User: The target is a DUF5348 domain-containing protein from Paenibacillaceae.

Target sequence: MRKNAFLTYDPSKDQWGVKLRGRWYRMSCGERFGLKIGRTYVGCRLELDTTWYVELPDNTRFILHPRSAYSVSVEA

Starting minibinder sequence: MTVKEKFEEIDEIVEKDGTDFVKSFYYTFLDSVDIEKISEEDAQDLQTGFQFLVNEYKYGKGSPTALKTMFKILDILEKQ

Predicted structure:
């Protein structure tokens, strides 16, 4: 079941995660989800190289900013 | 993060990594928008949208998604 959530960064653990039903769940590298850009959810995959980014379908790397919360659609 | 804090972050990102085109677009948007009337949802969409535009023009060559993102940003302005 797809759920809308916010993807947030935990600097103490160097992890990104989503809060679902009051619980924070870590997102692993390689995990796929929808990222809201504008008003459209675009499929992407979370990755870490020198910095955290998501890979978009057109091979674009979108660098995630640690202070931002991102609207995402996740499989719960 | 409040609406105001979101715009402070957008401002930092655009100043640091924005091309002349993206800076011009952003500052024209700021001159027209009433930040006090922007919803939390719209502010969230603007934050991601401007981050995406900065990324696309610095590391990409522009894309159909970048154009769509600019139109969606302008739609938010028109709602006011």
């Amino acid at each position: 079941m797809r759920k809308n959530a916010f993807l947030t960064y935990d600097p103490s653990k160097d992890q990104w995660g989503v809060k679902l039903r009051g619980r924070w769940y870590r997102m692993s590298c390689g995990e796929r989800f929808g990222l809201k850009i504008g008003r459209t959810y675009v499929g992407c995959r979370l990755e870490l190289d020198t910095t955290w980014y998501v890979e978009l379908p057109d091979n674009t790397r979108f660098i995630l900013h640690p202070r931002s919360a991102y609207s995402v659609s996740v499989e719960a | 993060m409040t609406v105001k804090e979101k715009f402070e972050e957008i401002d930092e990102i655009v100043e640091k990594d924005g091309t002349d085109f993206v800076k011009s677009f952003y500052y024209t948007f700021l001159d027209s928008v009433d930040i006090e009337k922007i919803s939390e949802e719209d502010a969230q969409d603007l934050q991601t949208g401007f981050q995406f535009l900065v990324n696309e023009y610095k590391y990409g060559k522009g894309s159909p998604t970048a154009l769509k993102t600019m139109f969606k940003i302008l739609d938010i302005l028109e709602k006011q």

Model: Every structure and every effect on binding described here is computed, not measured.

User: What does M1F, in the loop at the binder's N-terminus, do?

Model: M1F ranks far worse than the starting design. The flexible methionine lies against target R67, and with phenylalanine there the binder cannot be placed reliably on the target. A rigid ring may fit this spot poorly. M1 stays.

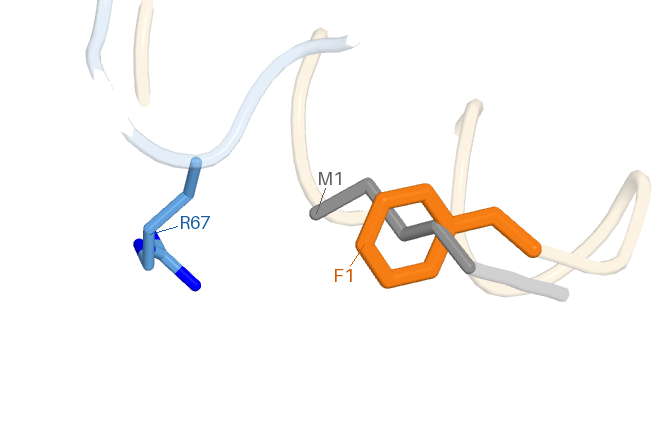
M1F beside target R67, with the old side chain in gray, the new one in orange and the target in blue. These views use one predicted model apiece and draw its polar contacts as dashes; the discussion ignores those that don't recur across predictions.

User: What about I13Y in helix 1, Q44N in helix 3 and K72E in helix 4 together?

Model: This step ranks far better and becomes the best design so far. Y13 keeps the contact with target H65 and adds a hydrogen bond to target S68. N44 still bonds to the backbone of target A69 but leaves target F6. E72 rests against target G38 and R39, as the lysine does, and adds hydrogen bonds to the R39 backbone and target T40. An acid plausibly suits the neighborhood of an arginine better.

Elsewhere, binder E9 gains a salt bridge with target R67 and binder K68 bonds to T40, while binder E9 and Q47 lose their bonds to S68. This step alone cannot divide the credit among the substitutions.

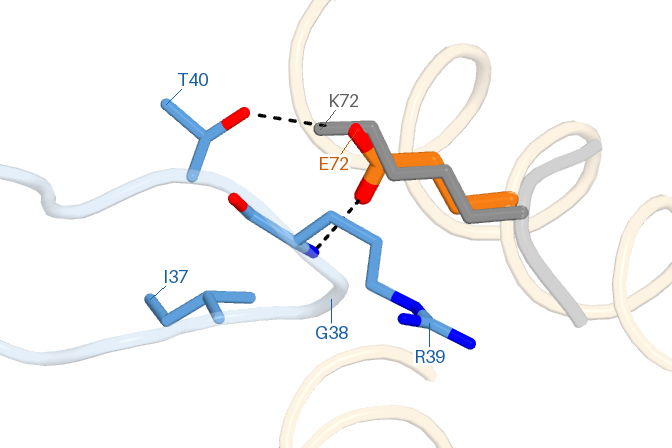
K72E with target I37, G38, R39 and T40.

User: Building on that design, how does Q51H in helix 3 fare?

Model: It is expected to hurt badly. Q51 nestles among target F62, H65 and Y70 and hydrogen-bonds to target S68 and Y70. The histidine variant has no dependable predicted arrangement. Its ring probably cannot reproduce the reach and bonding geometry of the glutamine amide, so Q51 remains.

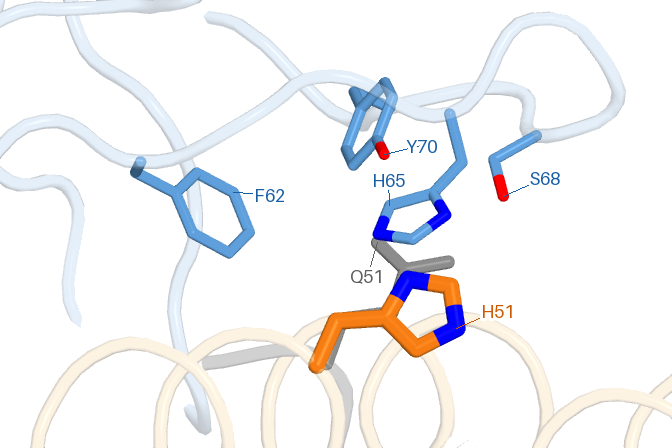
Q51H among target F62, H65, S68 and Y70.

User: And N44Q, which restores the starting residue?

Model: N44Q ranks worse, so N44 is kept. Both amides bond to the backbone of target A69. The longer glutamine also reaches target F6, and binder N55 gains a bond to the backbone of target I63. Those added contacts do not explain the decline.

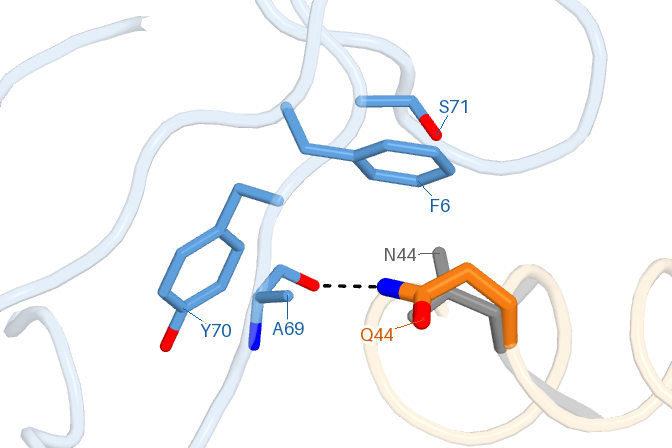
N44Q with target F6, A69, Y70 and S71.

User: What happens with K79P, at the end of helix 4?

Model: The ranking is about the same, and K79 stays. Proline removes a positive charge near target R39 and makes no lasting contact itself. Packing is lost between binder E9 and target R67, and between binder T48 and target I37. These effects may offset one another, or each may be minor.

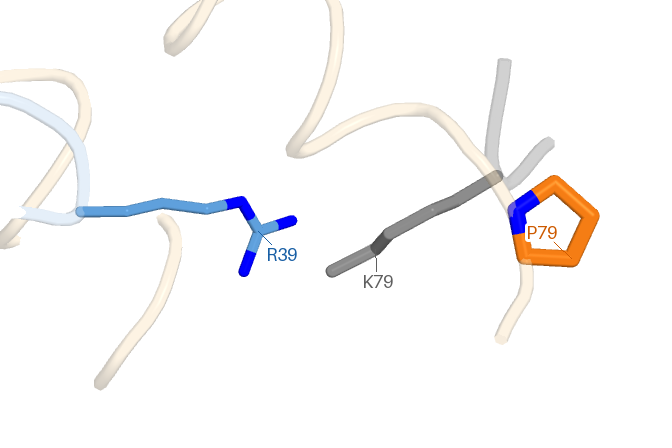
K79P near target R39.

User: How about S63D, also in helix 4?

Model: S63D ranks far worse and is dropped. Serine only grazes target D58, whereas aspartate sets a negative charge beside that acid, making repulsion a likely cause. Binder T48 also comes away from target I37 and F62, and binder E72 loses its bond to target T40. A new salt bridge from binder D75 to target R39 does not appear to compensate.

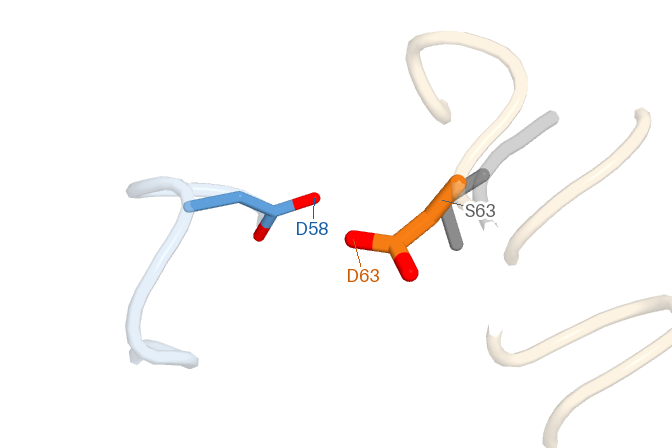
S63D beside target D58.

User: What if E72K puts the original lysine back?

Model: That is expected to hurt a great deal. Glutamate bonds to the backbone of target R39 and to target T40, while the lysine variant's position on the target is uncertain. A positive charge next to R39 is plausibly unwelcome. The starting design does dock with K72, so context matters, but this reversal supports keeping E72.

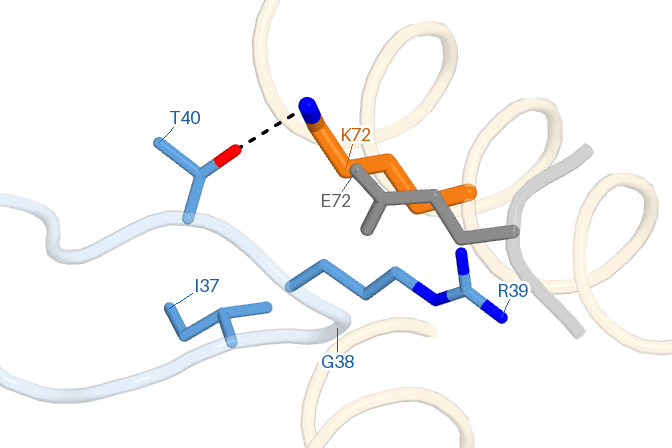
E72K with target I37, G38, R39 and T40.

User: What does N44T do in helix 3?

Model: It leaves the ranking essentially unchanged, and N44 stays. Threonine gives up the bond to the backbone of target A69 and only brushes target F6, A69 and S71. Since glutamine keeps that bond yet ranks worse, a short side chain may matter more here than the bond.

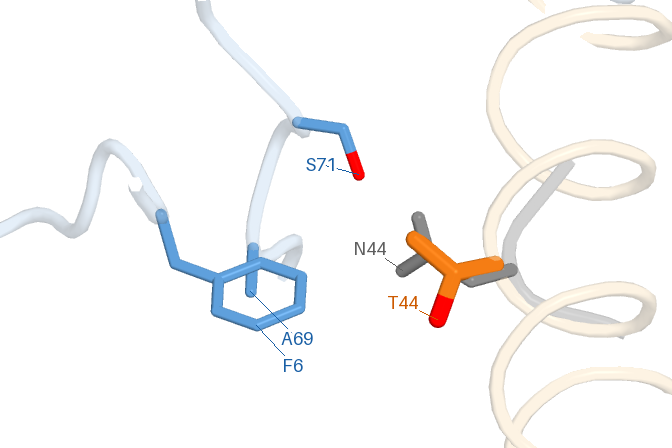
N44T near target F6, A69 and S71.

User: And Q47F, a turn further along that helix?

Model: Q47F ranks far worse, so it is set aside. Q47 makes only glancing contact with target S68, yet phenylalanine leaves the complex without a trustworthy model. A bulky nonpolar ring may crowd the polar area where binder Q51 bonds.

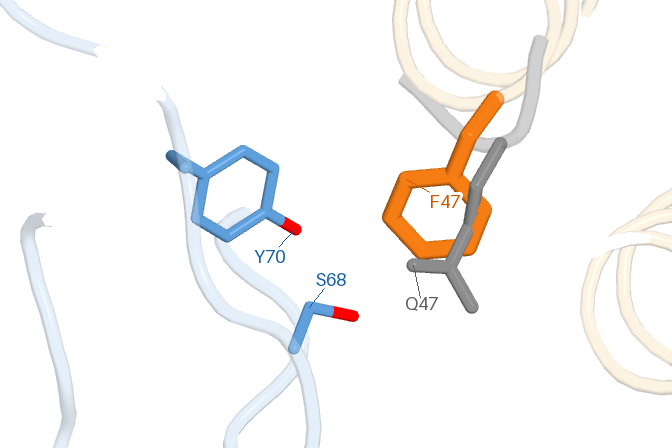
Q47F with target S68 and Y70.

User: What comes of reversing a helix 3 charge with D45R?

Model: It is expected to hurt severely. D45 lies against target K36 and forms salt bridges with both K36 and target R39. Arginine replaces those attractions with a positive charge near R39. Binder E41 also loses its bridge to K36, and binder T48 its packing with target I37 and F62. This basic patch seems to call for an acid, and D45 is retained.

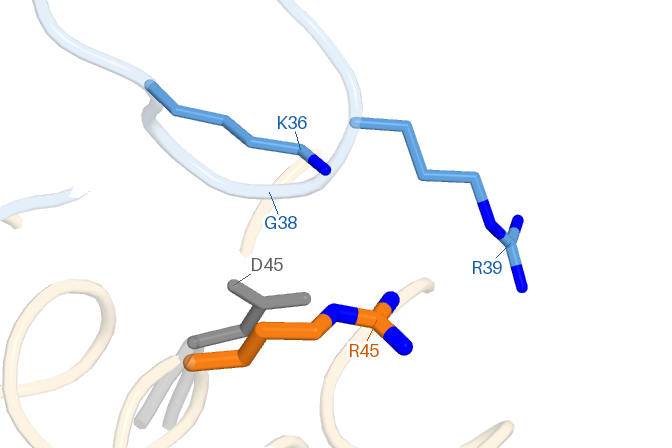
D45R with target K36, G38 and R39.

User: How do D45L, Q51M and F52K fare together in helix 3?

Model: They rank far worse, and none is carried forward. No reliable complex emerges. Leucine cannot make D45's salt bridges, methionine lacks Q51's amide, and lysine puts a charge where F52 meets the hydrophobic target residues I37, L56 and F62. Any of these could contribute.

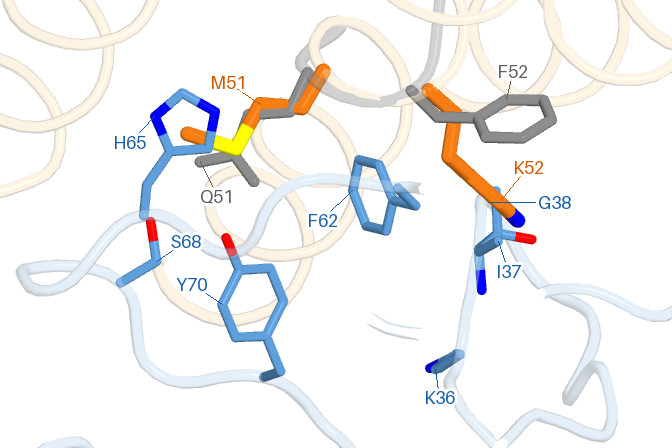
Q51M and F52K laid onto the earlier design's pose, with target K36, I37, G38, F62, H65, S68 and Y70.

User: What about shortening the helix 4 acid with E72D?

Model: E72D ranks better and joins the best design so far. Aspartate keeps the contacts with target G38 and R39, including the backbone hydrogen bond, but lacks the bond to target T40. The shorter acid may sit more comfortably against this loop, though the contacts alone do not account for the gain.

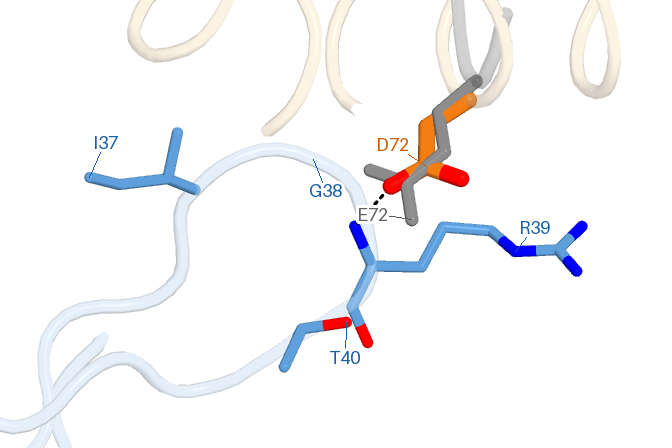
E72D with target I37, G38, R39 and T40.

User: And I76W, further along helix 4?

Model: I76W is expected to help, and it is carried forward. Neither side chain stays in contact with the target. Elsewhere, binder N55 gains a bond to the backbone of target I63 and binder T69 meets target I37, while the bridge from binder E41 to target K36 disappears. The effect is presumably indirect, perhaps through a shift in how the helices sit.

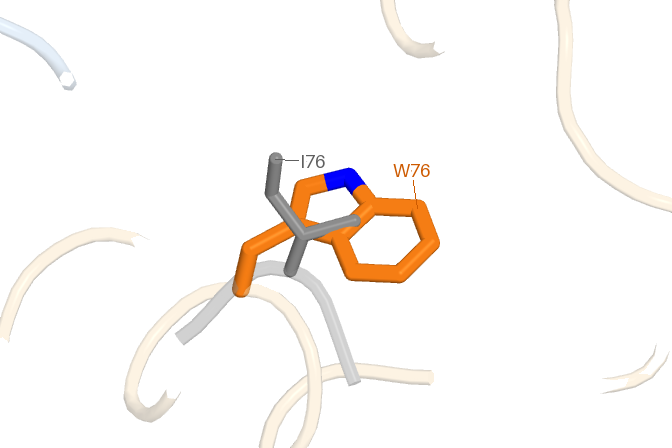
I76W, with no target residue close enough to be drawn.

User: What does Y13Q do in helix 1?

Model: It ranks about level with the best design so far, which keeps Y13. In this background tyrosine both touches and hydrogen-bonds to target H65, and glutamine does the same. The aromatic ring therefore seems dispensable.

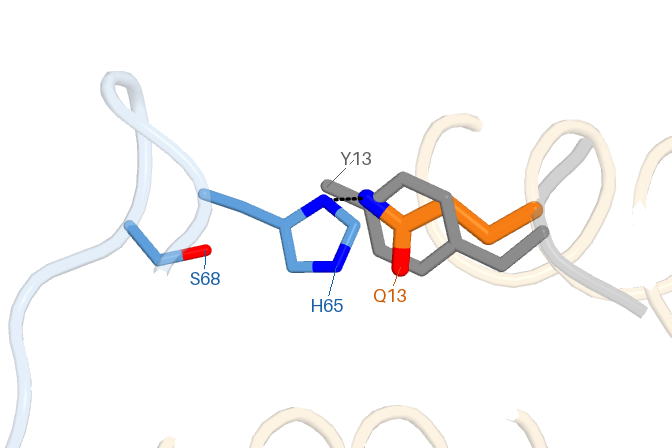
Y13Q with target H65 and S68.

User: Suppose a step combines Q47T and Q51T in helix 3 with K79D in helix 4?

Model: The combination ranks far worse and is discarded. Its placement on the target is unresolved. Aspartate would remove K79's like charge near target R39, and Q47 has only a faint contact with target S68 to lose. Threonine is probably too short for Q51's bonds to target S68 and Y70, and its branching suits helices poorly, but no single substitution can be blamed.

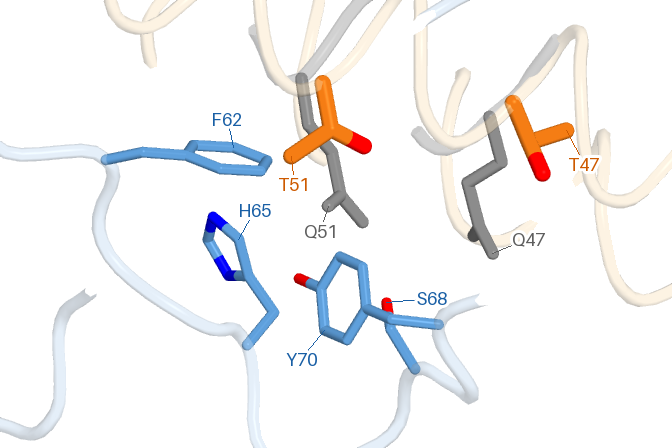
Q51T and Q47T with target F62, H65, S68 and Y70.

User: How does N55K in helix 3 turn out?

Model: It is expected to hurt greatly, so N55 stays. The asparagine lies against target F62 and bonds to the backbone of target R61 and I63. With lysine, the prediction settles on no convincing arrangement. An amide can both donate and accept hydrogen bonds along a strand edge, whereas lysine's side chain only donates, which may explain the loss.

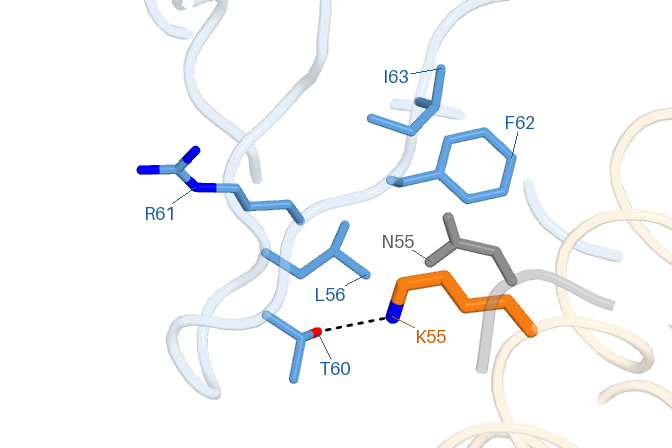
N55K with target L56, T60, R61, F62 and I63.

User: What about Q47L in the same helix?

Model: Q47L ranks worse and is not kept. Leucine skims target S68 just as glutamine does, but binder E9 loses its packing with target R67 and binder N55 its bond to the backbone of target I63. Together with Q47F, this suggests that nonpolar side chains suit the position poorly.

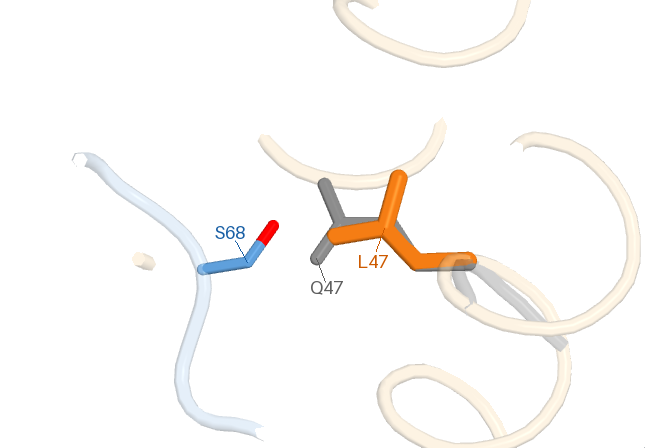
Q47L beside target S68.

User: And S63R in helix 4?

Model: S63R ranks better, giving a new best design so far. Serine's light touch on target D58 gives way to an arginine with no persistent target contact, while binder Q47 gains a hydrogen bond to target S68. Since aspartate here ranks far worse, longer-range attraction to D58 is a reasonable guess, although no salt bridge appears.

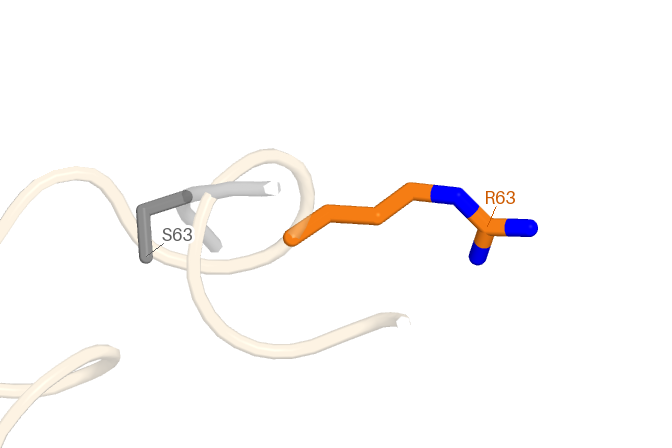
S63R with the old binder laid onto the new pose and no target residue close enough to be drawn.

User: What happens with E9Q in helix 1 plus Q51P and F52L in helix 3?

Model: This step ranks far worse and is rejected. It yields no credible docked structure. E9Q removes the charge that pairs with target R67, Q51P removes the bonding amide and may kink the helix, and F52L offers less surface to target I37, L56 and F62. Their separate shares are unknown.

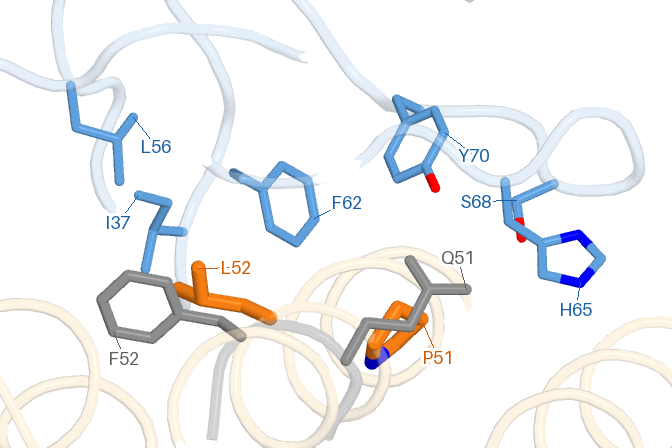
F52L and Q51P with target I37, L56, F62, H65, S68 and Y70.

User: Which design is best overall, and what does this target want from a binder?

Model: The best design carries I13Y, Q44N, S63R, K72D and I76W. It ranks far better than the start, and its interface is predicted with confidence.

Final sequence: MTVKEKFEEIDEYVEKDGTDFVKSFYYTFLDSVDIEKISEEDANDLQTGFQFLVNEYKYGKGRPTALKTMFDILDWLEKQ

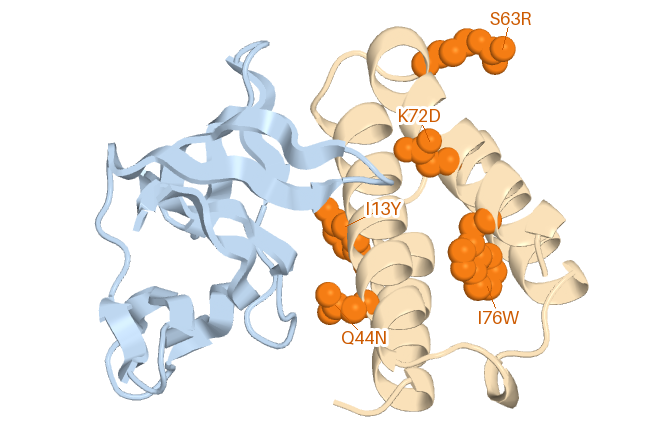
The whole final complex, with the target in pale blue, the binder in pale orange and side chains that differ from the start as orange spheres.

The predictions favor an interface centered on binder helix 3. Q51 supplies an amide to target S68 and Y70, and N55 supplies one to the backbone of target R61 and I63. Between them, binder F52 covers the target's hydrophobic I37, L56 and F62, though it is only ever changed alongside other residues.

Around that center, they favor acids facing the target's basic residues: D45 at target K36, and an acid at position 72, preferably aspartate, by target R39. Binder E9 pairs with target R67 but is not tested alone. Near target D58 the preference reverses, with arginine favored at binder position 63.

Elsewhere on the binder, they favor methionine over phenylalanine at position 1, a short polar residue at 44, glutamine at 47 and tryptophan at 76, which seems to act indirectly. Position 13 accepts tyrosine or glutamine, and 79 tolerates proline. The changes to avoid are positive charges at 45, 55 or 72, an acid at 63, nonpolar side chains at 47 and replacement of Q51.